# Editing an antibody Fv against SsgA

The target was the Streptomyces sporulation and cell division protein SsgA.

Target sequence: MYIALEQPTGAHLLTDHNELAVPVTLRHTSDDPSAVHLVFPAWISLDEEEVTWTVARSLLAEGLAGSATLDAIRIHPHGPTHTVVELHTPQGIAAVRFTTADLHRFLVRSYEVTERSGEPMEPALDLGVA

Starting Fv, numbered sequentially along each chain: VH: QVQLQQSRAELARPGASVKMSCKASGYTFTDYTIQWVKQRPGQALEWIGYINPRTGKTKNNQKFKDKATLTADKSSSTAYMQLSSLTSDDSAVYYCARAIYILDYWGQGTTLTVSS VL: DIVLTQSPAILSVTPGDSVSLSCRASQSVDDVLHWYQQRSHESPRLLITYADELQSGIPSRFSGNGSGTDFTLNINSVETEDFGMYFCQQSLLYPYTFGGGTKLEIK

Here is the predicted structure of the unmutated complex.
């Protein structure tokens, strides 16, 4: 059974010079249970194209509890109430700060989606990067 | 039918160690943490810590750092907690629960009595 | 550690009464606050997640509200099976912590 979970979330894109408030859509679908997608609005990029970061769900879960890294993605707590997701590229680091409670709830709801759909839980180390 | 079946009641002497078990069924053991909680009679629940059975990673409440050791055996879908250097303050019911941030299914509890 | 203070410690009621149980956190936990029921000689049972989301299989007479530091569990028209202990618990920050509990007992 196909189930989609989307959560519009206020976040902050951290740049070298400032912080930019951005609406990020957190997305999870039952037919791709190992992944979470961070969907950025098109106006944030110079190409005016929607940007999506694909993050292993298990990596996000571990990153909320403490620092976790797999491939180009690093996730770590930032103070008692915030979490940073970093994408490491040869050109530099792109970082987005979220309220931890928003990620916490989204993760829990995504595992409920997987259980309701009857799809198997993801392997922890099979990580995609957008 | 998620189920966590805990080991039988324990009677121990001060200074001894005990190891109790929590056998999981009805779900994929490596997909959830196993968390441990202490409840003394008439008192609040205390969080002891968790183990991630996939990685063996643990996180302990500092209060229990030198008291409780958490392990897991993936092949038997069983989590273990060893309590060392027992005192009368360790007499309690100990629960295991599975979690991703929320303790949604609990075992029936293991009662530990420490007496001389 | 985040301290959760529950009040009242004991609440004596007659079946059919509606009640509210309070949980106050020593610092903000946003809405990462959960409620459990523990009947005599039983393990805890999850009732409410994220302050106000009812767990599957829990009767609709239970509800919750709150965010930040102030949280309430409501039971509309208490039934005989509802007597027992109620605990709040936060899972935003390690160590996870529980409130001291409210005993709901028959008057």
């Amino acid at each position: 059974m196909y189930i989609a979970l989307e959560q519009p979330t206020g976040a902050h894109l951290l740049t070298d010079h400032n912080e930019l408030a951005v609406p990020v859509t957190l997305r999870h679908t039952s037919d791709d249970p190992s992944a979470v997608h961070l969907v950025f609005p098109a106006w944030i990029s110079l190409d005016e194209e929607e940007v999506t970061w694909t993050v292993a769900r298990s990596l996000l879960a571990e990153g909320l509890a403490g620092s976790a890294t797999l491939d180009a993605i690093r996730i770590h707590p930032h103070g008692p109430t915030h979490t940073v997701v970093e994408l490491h590229t040869p050109q530099g680091i792109a970082a987005v700060r979220f309220t931890t409670a928003d990620l916490h709830r989204f993760l829990v709801r995504s595992y409920e989606v997987t259980e309701r759909s009857g799809e198997p839980m993801e392997p922890a180390l099979d990580l995609g990067v957008a | 039918q998620v189920q966590l079946q805990q080991s039988r009641a324990e009677l121990a002497r001060p200074g001894a160690s005990v190891k109790m078990s929590c056998k999981a069924s009805g779900y994929t053991f490596t997909d959830y943490t196993i968390q441990w909680v202490k409840q003394r009679p008439g008192q609040a629940l205390e969080w002891i810590g968790y183990i991630n059975p996939r990685t063996g990673k643990t996180k302990n409440n500092q209060k229990f750092k030198d008291k409780a050791t958490l392990t897991a055996d993936k092949s038997s879908s069983t989590a273990y907690m060893q309590l060392s250097s027992l005192t009368s303050d360790d007499s309690a019911v100990y629960y295991c629960a599975r979690a991703i941030y929320i303790l949604d299914y609990w075992g029936q509890g293991t009662t530990l009595t420490v007496s001389s | 550690d985040i301290v959760l203070t529950q009040s009242p410690a004991i609440l004596s009621v007659t079946p059919g009464d509606s009640v509210s149980l309070s949980c106050r956190a020593s610092q903000s936990v946003d809405d990462v606050l959960h409620w459990y029921q523990q009947r005599s000689h039983e393990s805890p049972r999850l009732l409410i997640t994220y302050a106000d989301e009812l767990q599957s299989g829990i009767p609709s007479r239970f509800s919750g509200n709150g965010s930040g530091t102030d949280f309430t569990l409501n039971i509309n028209s208490v039934e005989t099976e509802d007597f027992g202990m109620y605990f709040c618990q936060q899972s935003l920050l390690y160590p996870y912590t529980f409130g001291g509990g409210t005993k709901l007992e028959i008057k």

All structures and effects of edits described here were computed predictions, not measurements.

## The light-chain loops and CDR-H3

The first mutant was VL D30→Y, at a CDR-L1 aspartate that rested against target A101. Honestly, it looked like a big step backward in predicted binding. No reliable pose emerged, perhaps because this spot could not accommodate a bulky ring.

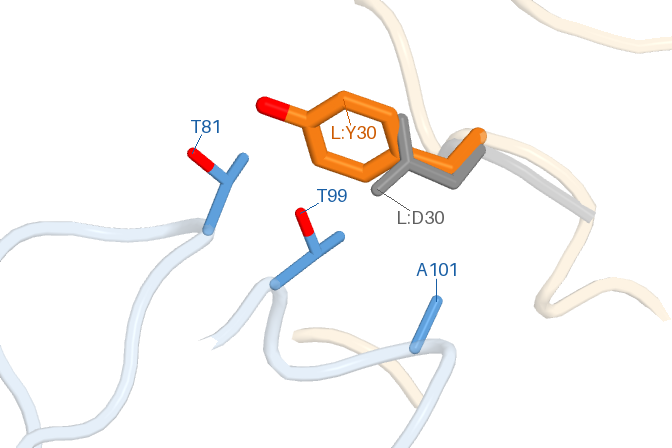
VL D30→Y overlaid on the incumbent's pose near target T81, T99 and A101, with the old side chain gray, the new one orange and target residues blue. In every panel, a dashed line is a polar contact in that particular model; the description keeps to bonds found in a majority of the models.

Next came VH Y50→L/VH I102→T/VL Y50→W. VH Y50 had no steady contact, VH I102 touched target V108, and VL Y50 hydrogen-bonded to target H104 while lying against R105 and R109. For this binder, predicted association was strongly disfavored relative to the incumbent, the best design so far. It could not be placed confidently. Losing the VL tyrosine's hydroxyl may have mattered, but the edits were not separated.

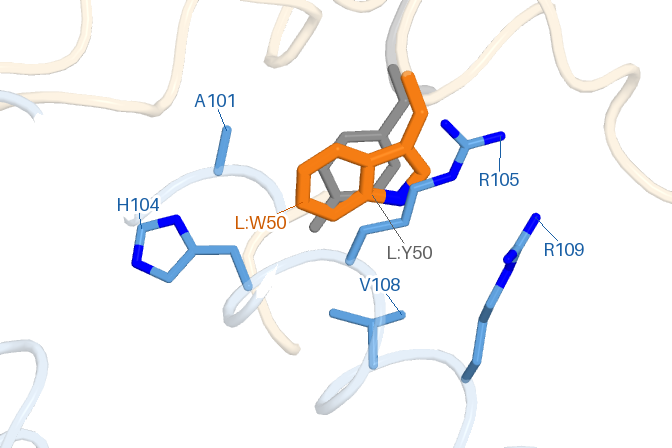
VL Y50→W beside target H104, R105 and R109.

VH Y101→E/VL L93→V changed a tyrosine that met target H104, L107 and V108 and hydrogen-bonded to the A61 backbone, plus a leucine touching target P80. According to the prediction, this mutant bound far worse than the incumbent. Its pose was uncertain, and burying a carboxylate in a largely nonpolar patch was a plausible cause.

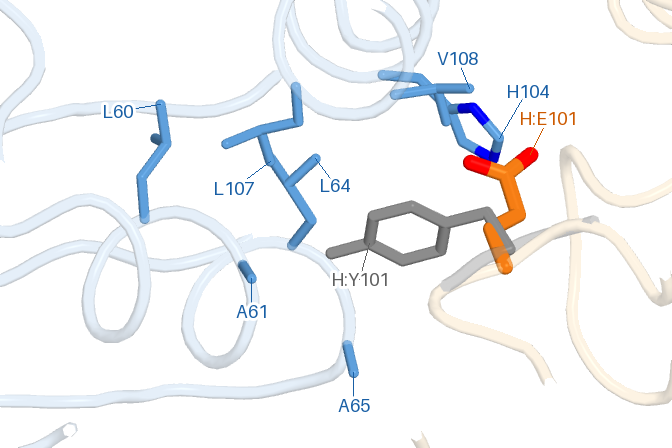
VH Y101→E overlaid on the incumbent's pose among target A61, H104, L107 and V108.

## The heavy-chain side

In VH R54→Y/VH I100→L, the arginine had only grazed target E122, P123 and A124, while the isoleucine leaned on target Y111. Frankly, the prediction made this a major setback. With no dependable pose, the contacts could not explain why.

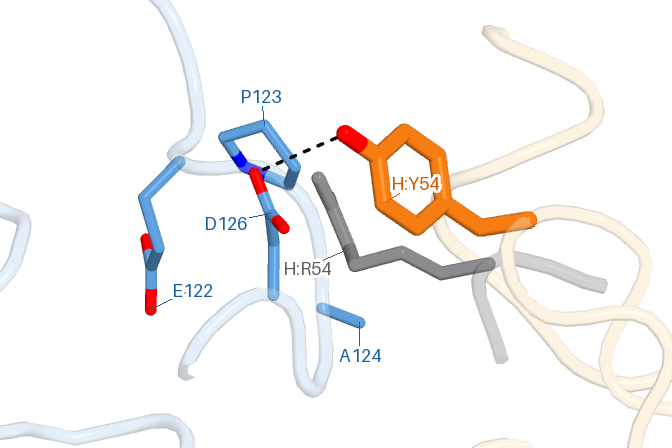
VH R54→Y near target E122, P123 and A124.

VH T33→D/VH N52→T altered CDR-H1 and CDR-H2 residues that had no consistent target contact. With this pair, modelled association was favored over the incumbent, and both edits were carried forward. Neither new residue made steady contact, but the pose shifted: VH I100 gained target V108, and VH Y32 left target M121. The benefit was probably indirect.

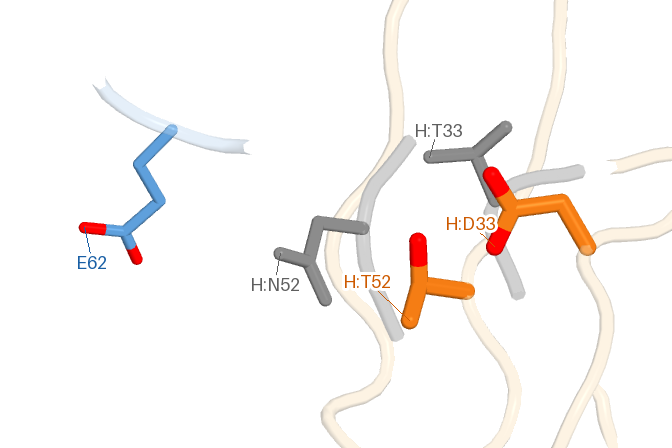
VH T33→D/VH N52→T with target E62.

## The salt bridges

VH Y32→D/VH I100→L/VL E53→I replaced, respectively, a ring against target E115, a side chain touching target V108 and Y111, and a glutamate salt-bridged to target R105 and R109. The mutant was predicted to bind much worse than the incumbent. No trustworthy pose resulted. An acid beside target E115 and the loss of the arginines' partner could both have hurt electrostatically.

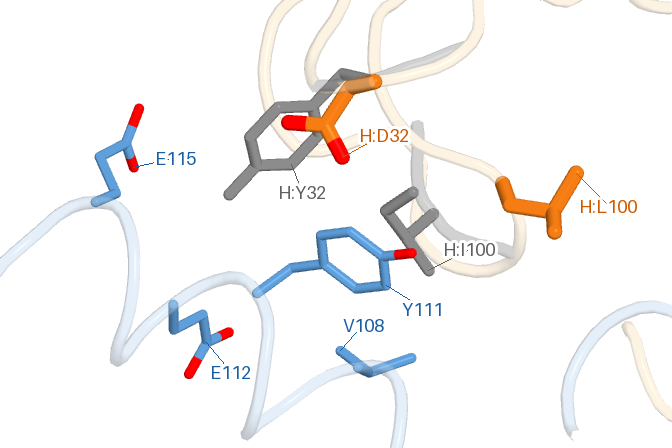
VH Y32→D/VH I100→L overlaid on the incumbent's pose near target V108, Y111 and E115.

VH R98→Y/VL Y50→D changed the arginine paired with target E115 and the tyrosine hydrogen-bonded to target H104. Honestly, this looked like a large loss in the prediction. The complex was not confidently modelled, and removing either the charge pair or the aromatic packing might have been enough.

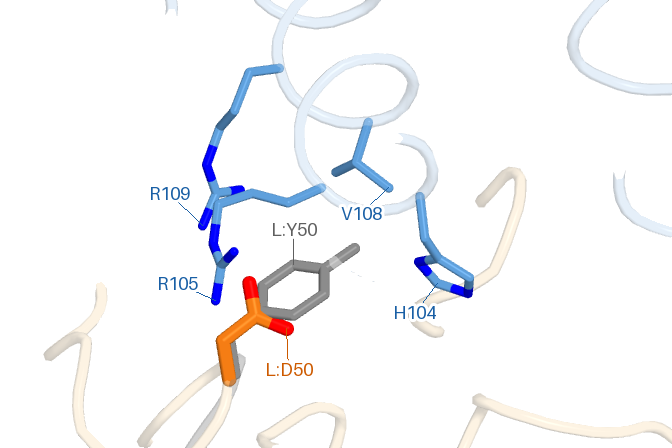
VL Y50→D overlaid on the incumbent's pose beside target H104, R105 and R109.

## The nonpolar contacts of CDR-H3 and CDR-L3

Before VH Y101→M/VH I102→F/VL L92→G, the tyrosine lay against target L64, H104, L107 and V108, the isoleucine against target V108, and the leucine against target T100. For this combination, computed association was heavily disfavored relative to the incumbent. It had no convincing pose. Reshaping CDR-H3 while deleting a CDR-L3 side chain may have spoiled the fit.

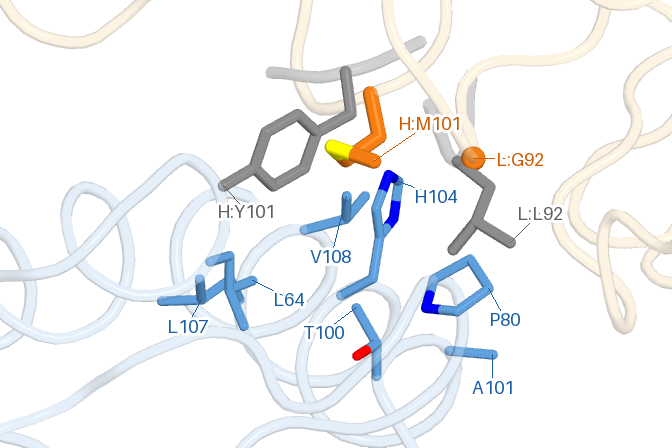
VH Y101→M/VL L92→G overlaid on the incumbent's pose with target L64, T100, H104 and V108.

VL L92→I changed only the leucine on target T100. According to the prediction, it bound far worse than the incumbent. The isoleucine touched target T81 instead, and the pose moved. VH Y101 regained its hydrogen bond to the target A61 backbone, but VL T49 and VL Y50 lost target R109. Since leucine and isoleucine are isomers, shape seemed to matter here beyond hydrophobicity.

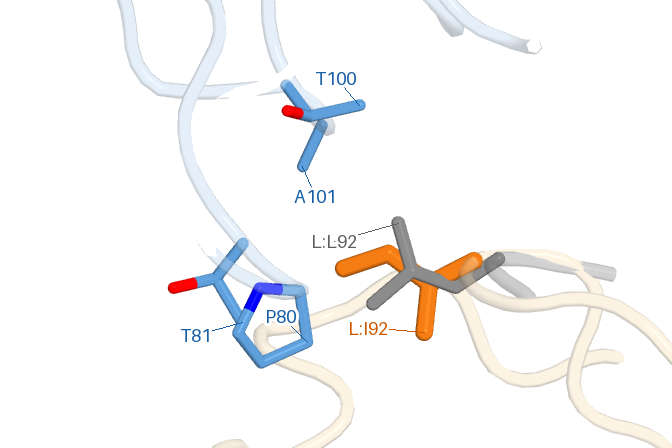
VL L92→I near target T81 and T100.

VH Y101→L replaced just the ring lying among target L64, H104, L107 and V108. This one looked like an improvement in predicted binding, and it was kept. Leucine held on to target H104, L107 and V108 but not L64, and VL S91 gained a hydrogen bond to target H104. Meanwhile VH I100 lost target V108, and VL T49 and VL Y50 lost target R109. A smaller nonpolar side chain may have let the loops settle better around the histidine.

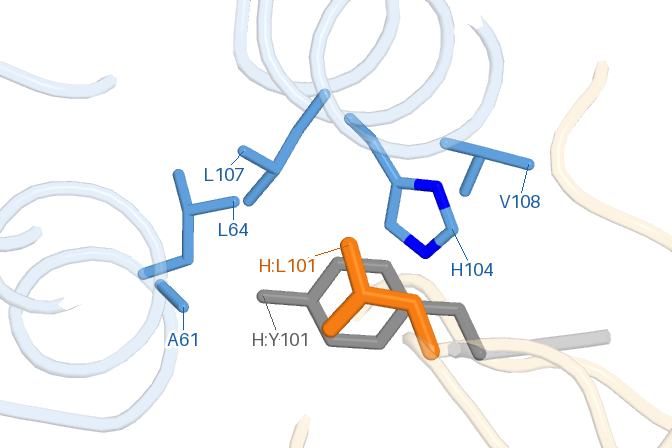
VH Y101→L among target L64, H104, L107 and V108.

In VH T28→N/VH I100→V/VH L103→F, only the isoleucine had a steady partner, target Y111. For the binder carrying these edits, predicted association was favored over the incumbent, so all three stayed. Valine still touched target Y111, and the other two made no lasting contact. VL L93 moved from target P80 to A65 and P77, and VL Y94 gained a backbone-to-backbone hydrogen bond with target A65. Repacking within the Fv might have repositioned CDR-L3, though no single edit could be credited.

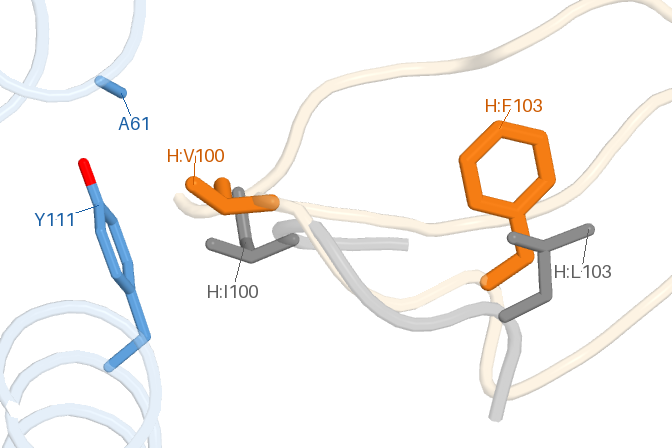
VH I100→V/VH L103→F with target A61 and Y111.

VH Y32→D/VH L101→G/VL Y94→R involved three loops. VH Y32 touched target Y111 and hydrogen-bonded to E115, VH L101 covered target H104, L107 and V108, and VL Y94 lay along target A65 and G66. The mutant was predicted to bind far worse than the incumbent. No reliable pose was found, plausibly because so much packing surface was removed or replaced with charge.

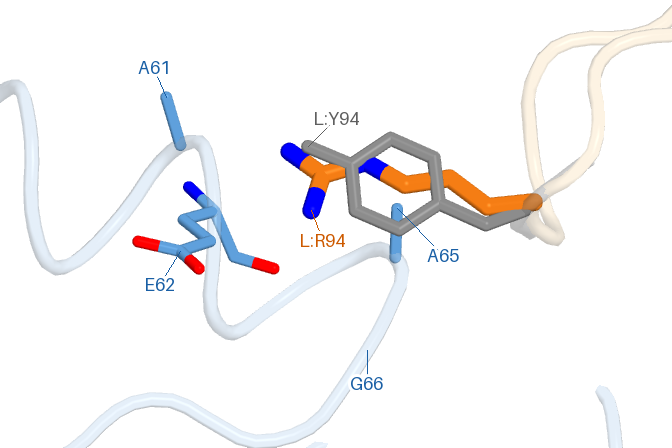
VL Y94→R overlaid on the incumbent's pose near target E62, A65 and G66.

## CDR-L1 and the heavy-chain loops

VL D30→P edited an aspartate that by then touched target T81 and A101. Honestly, the modelled result was a long step backward. Proline kept only target T81. As tyrosine had also fared badly, the position seemed to prefer aspartate's small, charged side chain, although proline may also have constrained the loop.

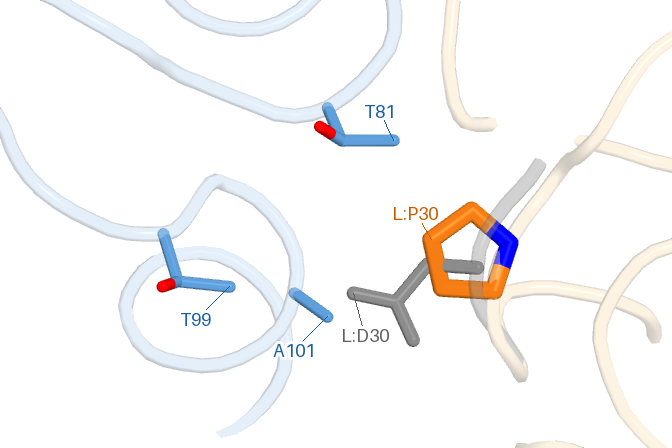
VL D30→P beside target T81, T99 and A101.

VH D31→S/VL V32→A changed an aspartate that merely brushed target Y111 and T114, and a valine seated on target A101 and H104. For this mutant, predicted association was strongly disfavored relative to the incumbent. Its placement was uncertain. Trimming the valine seemed the likelier cause, but that edit was never tested alone.

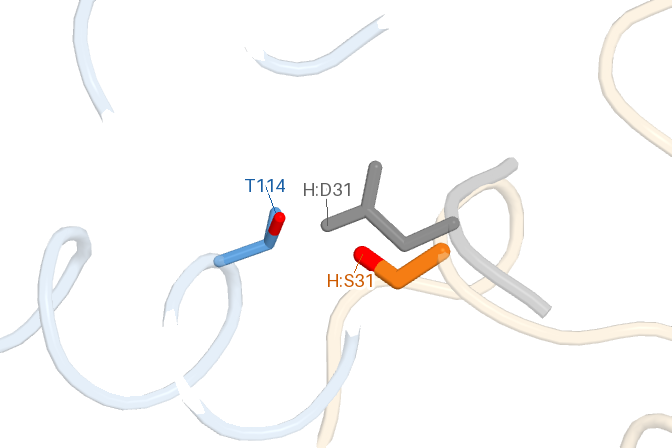
VH D31→S overlaid on the incumbent's pose near target T114.

VH T52→N/VH V100→I/VH L101→Y restored three starting residues. The threonine had no steady contact, the valine touched target Y111, and the leucine met target H104, L107 and V108. According to the prediction, this mutant bound much worse than the incumbent. Asparagine made no steady contact, isoleucine added target V108, tyrosine added target L64, and VL T49 and VL E53 engaged target R109. However, VL S91 lost a hydrogen bond to target H104, VL D30 left target A101, and VL L93 left target A65. The bulkier CDR-H3 may have gained contacts at the expense of more valuable ones.

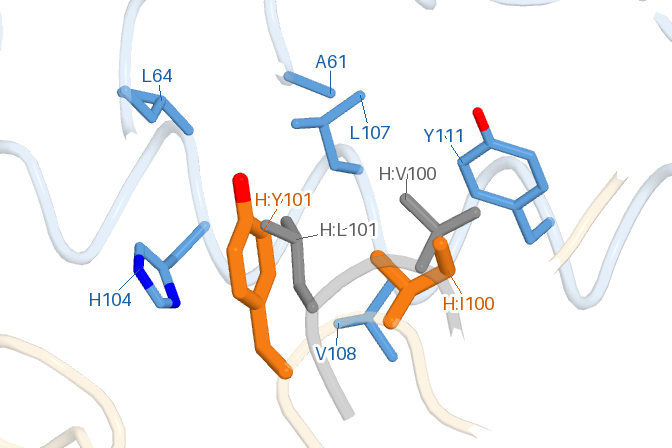
VH V100→I/VH L101→Y among target L64, H104, V108 and Y111.

## The whole interface

The best design carried VH T28→N/VH T33→D/VH N52→T/VH I100→V/VH Y101→L/VH L103→F, with VL unchanged. It was predicted to bind far better than the start, with a confidently modelled interface.

Final sequence: VH: QVQLQQSRAELARPGASVKMSCKASGYNFTDYDIQWVKQRPGQALEWIGYITPRTGKTKNNQKFKDKATLTADKSSSTAYMQLSSLTSDDSAVYYCARAVLIFDYWGQGTTLTVSS VL: DIVLTQSPAILSVTPGDSVSLSCRASQSVDDVLHWYQQRSHESPRLLITYADELQSGIPSRFSGNGSGTDFTLNINSVETEDFGMYFCQQSLLYPYTFGGGTKLEIK

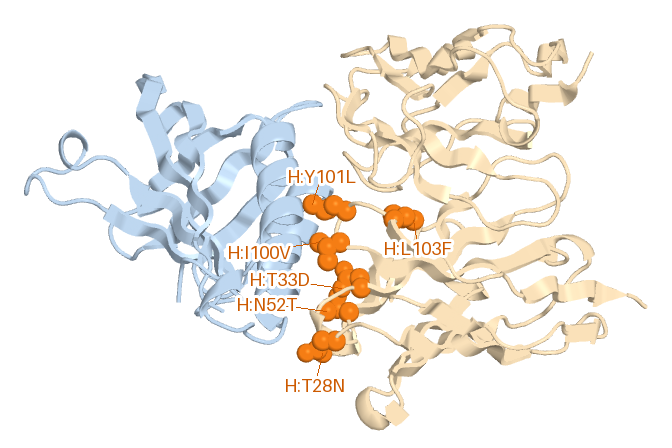
The final complex, with the target pale blue, the binder pale orange and side chains that differ from the start as orange spheres.

The predictions favored compact aliphatic side chains on the target's helical face at H104, L107, V108 and Y111, supplied by VH V100, VH L101 and VH I102. Of these, only the leucine was supported by an isolated edit. Around target H104, the favored design used VL V32 for packing, and VL Y50 and VL S91 for hydrogen bonds.

Complementary charges flanked that center. VL D31 and VL E53 paired with target R105, VH K57 with target E62, and VH R98 with target E115, which also took a hydrogen bond from VH Y32. In CDR-L3, VL L92 covered target T100, while VL L93 and VL Y94 packed around target A65.

The clearest things to avoid were tyrosine or proline at VL 30 and isoleucine at VL 92. The predictions also disfavored mutants that put charge or glycine at packing positions or removed salt bridges, although that evidence came only from combined edits.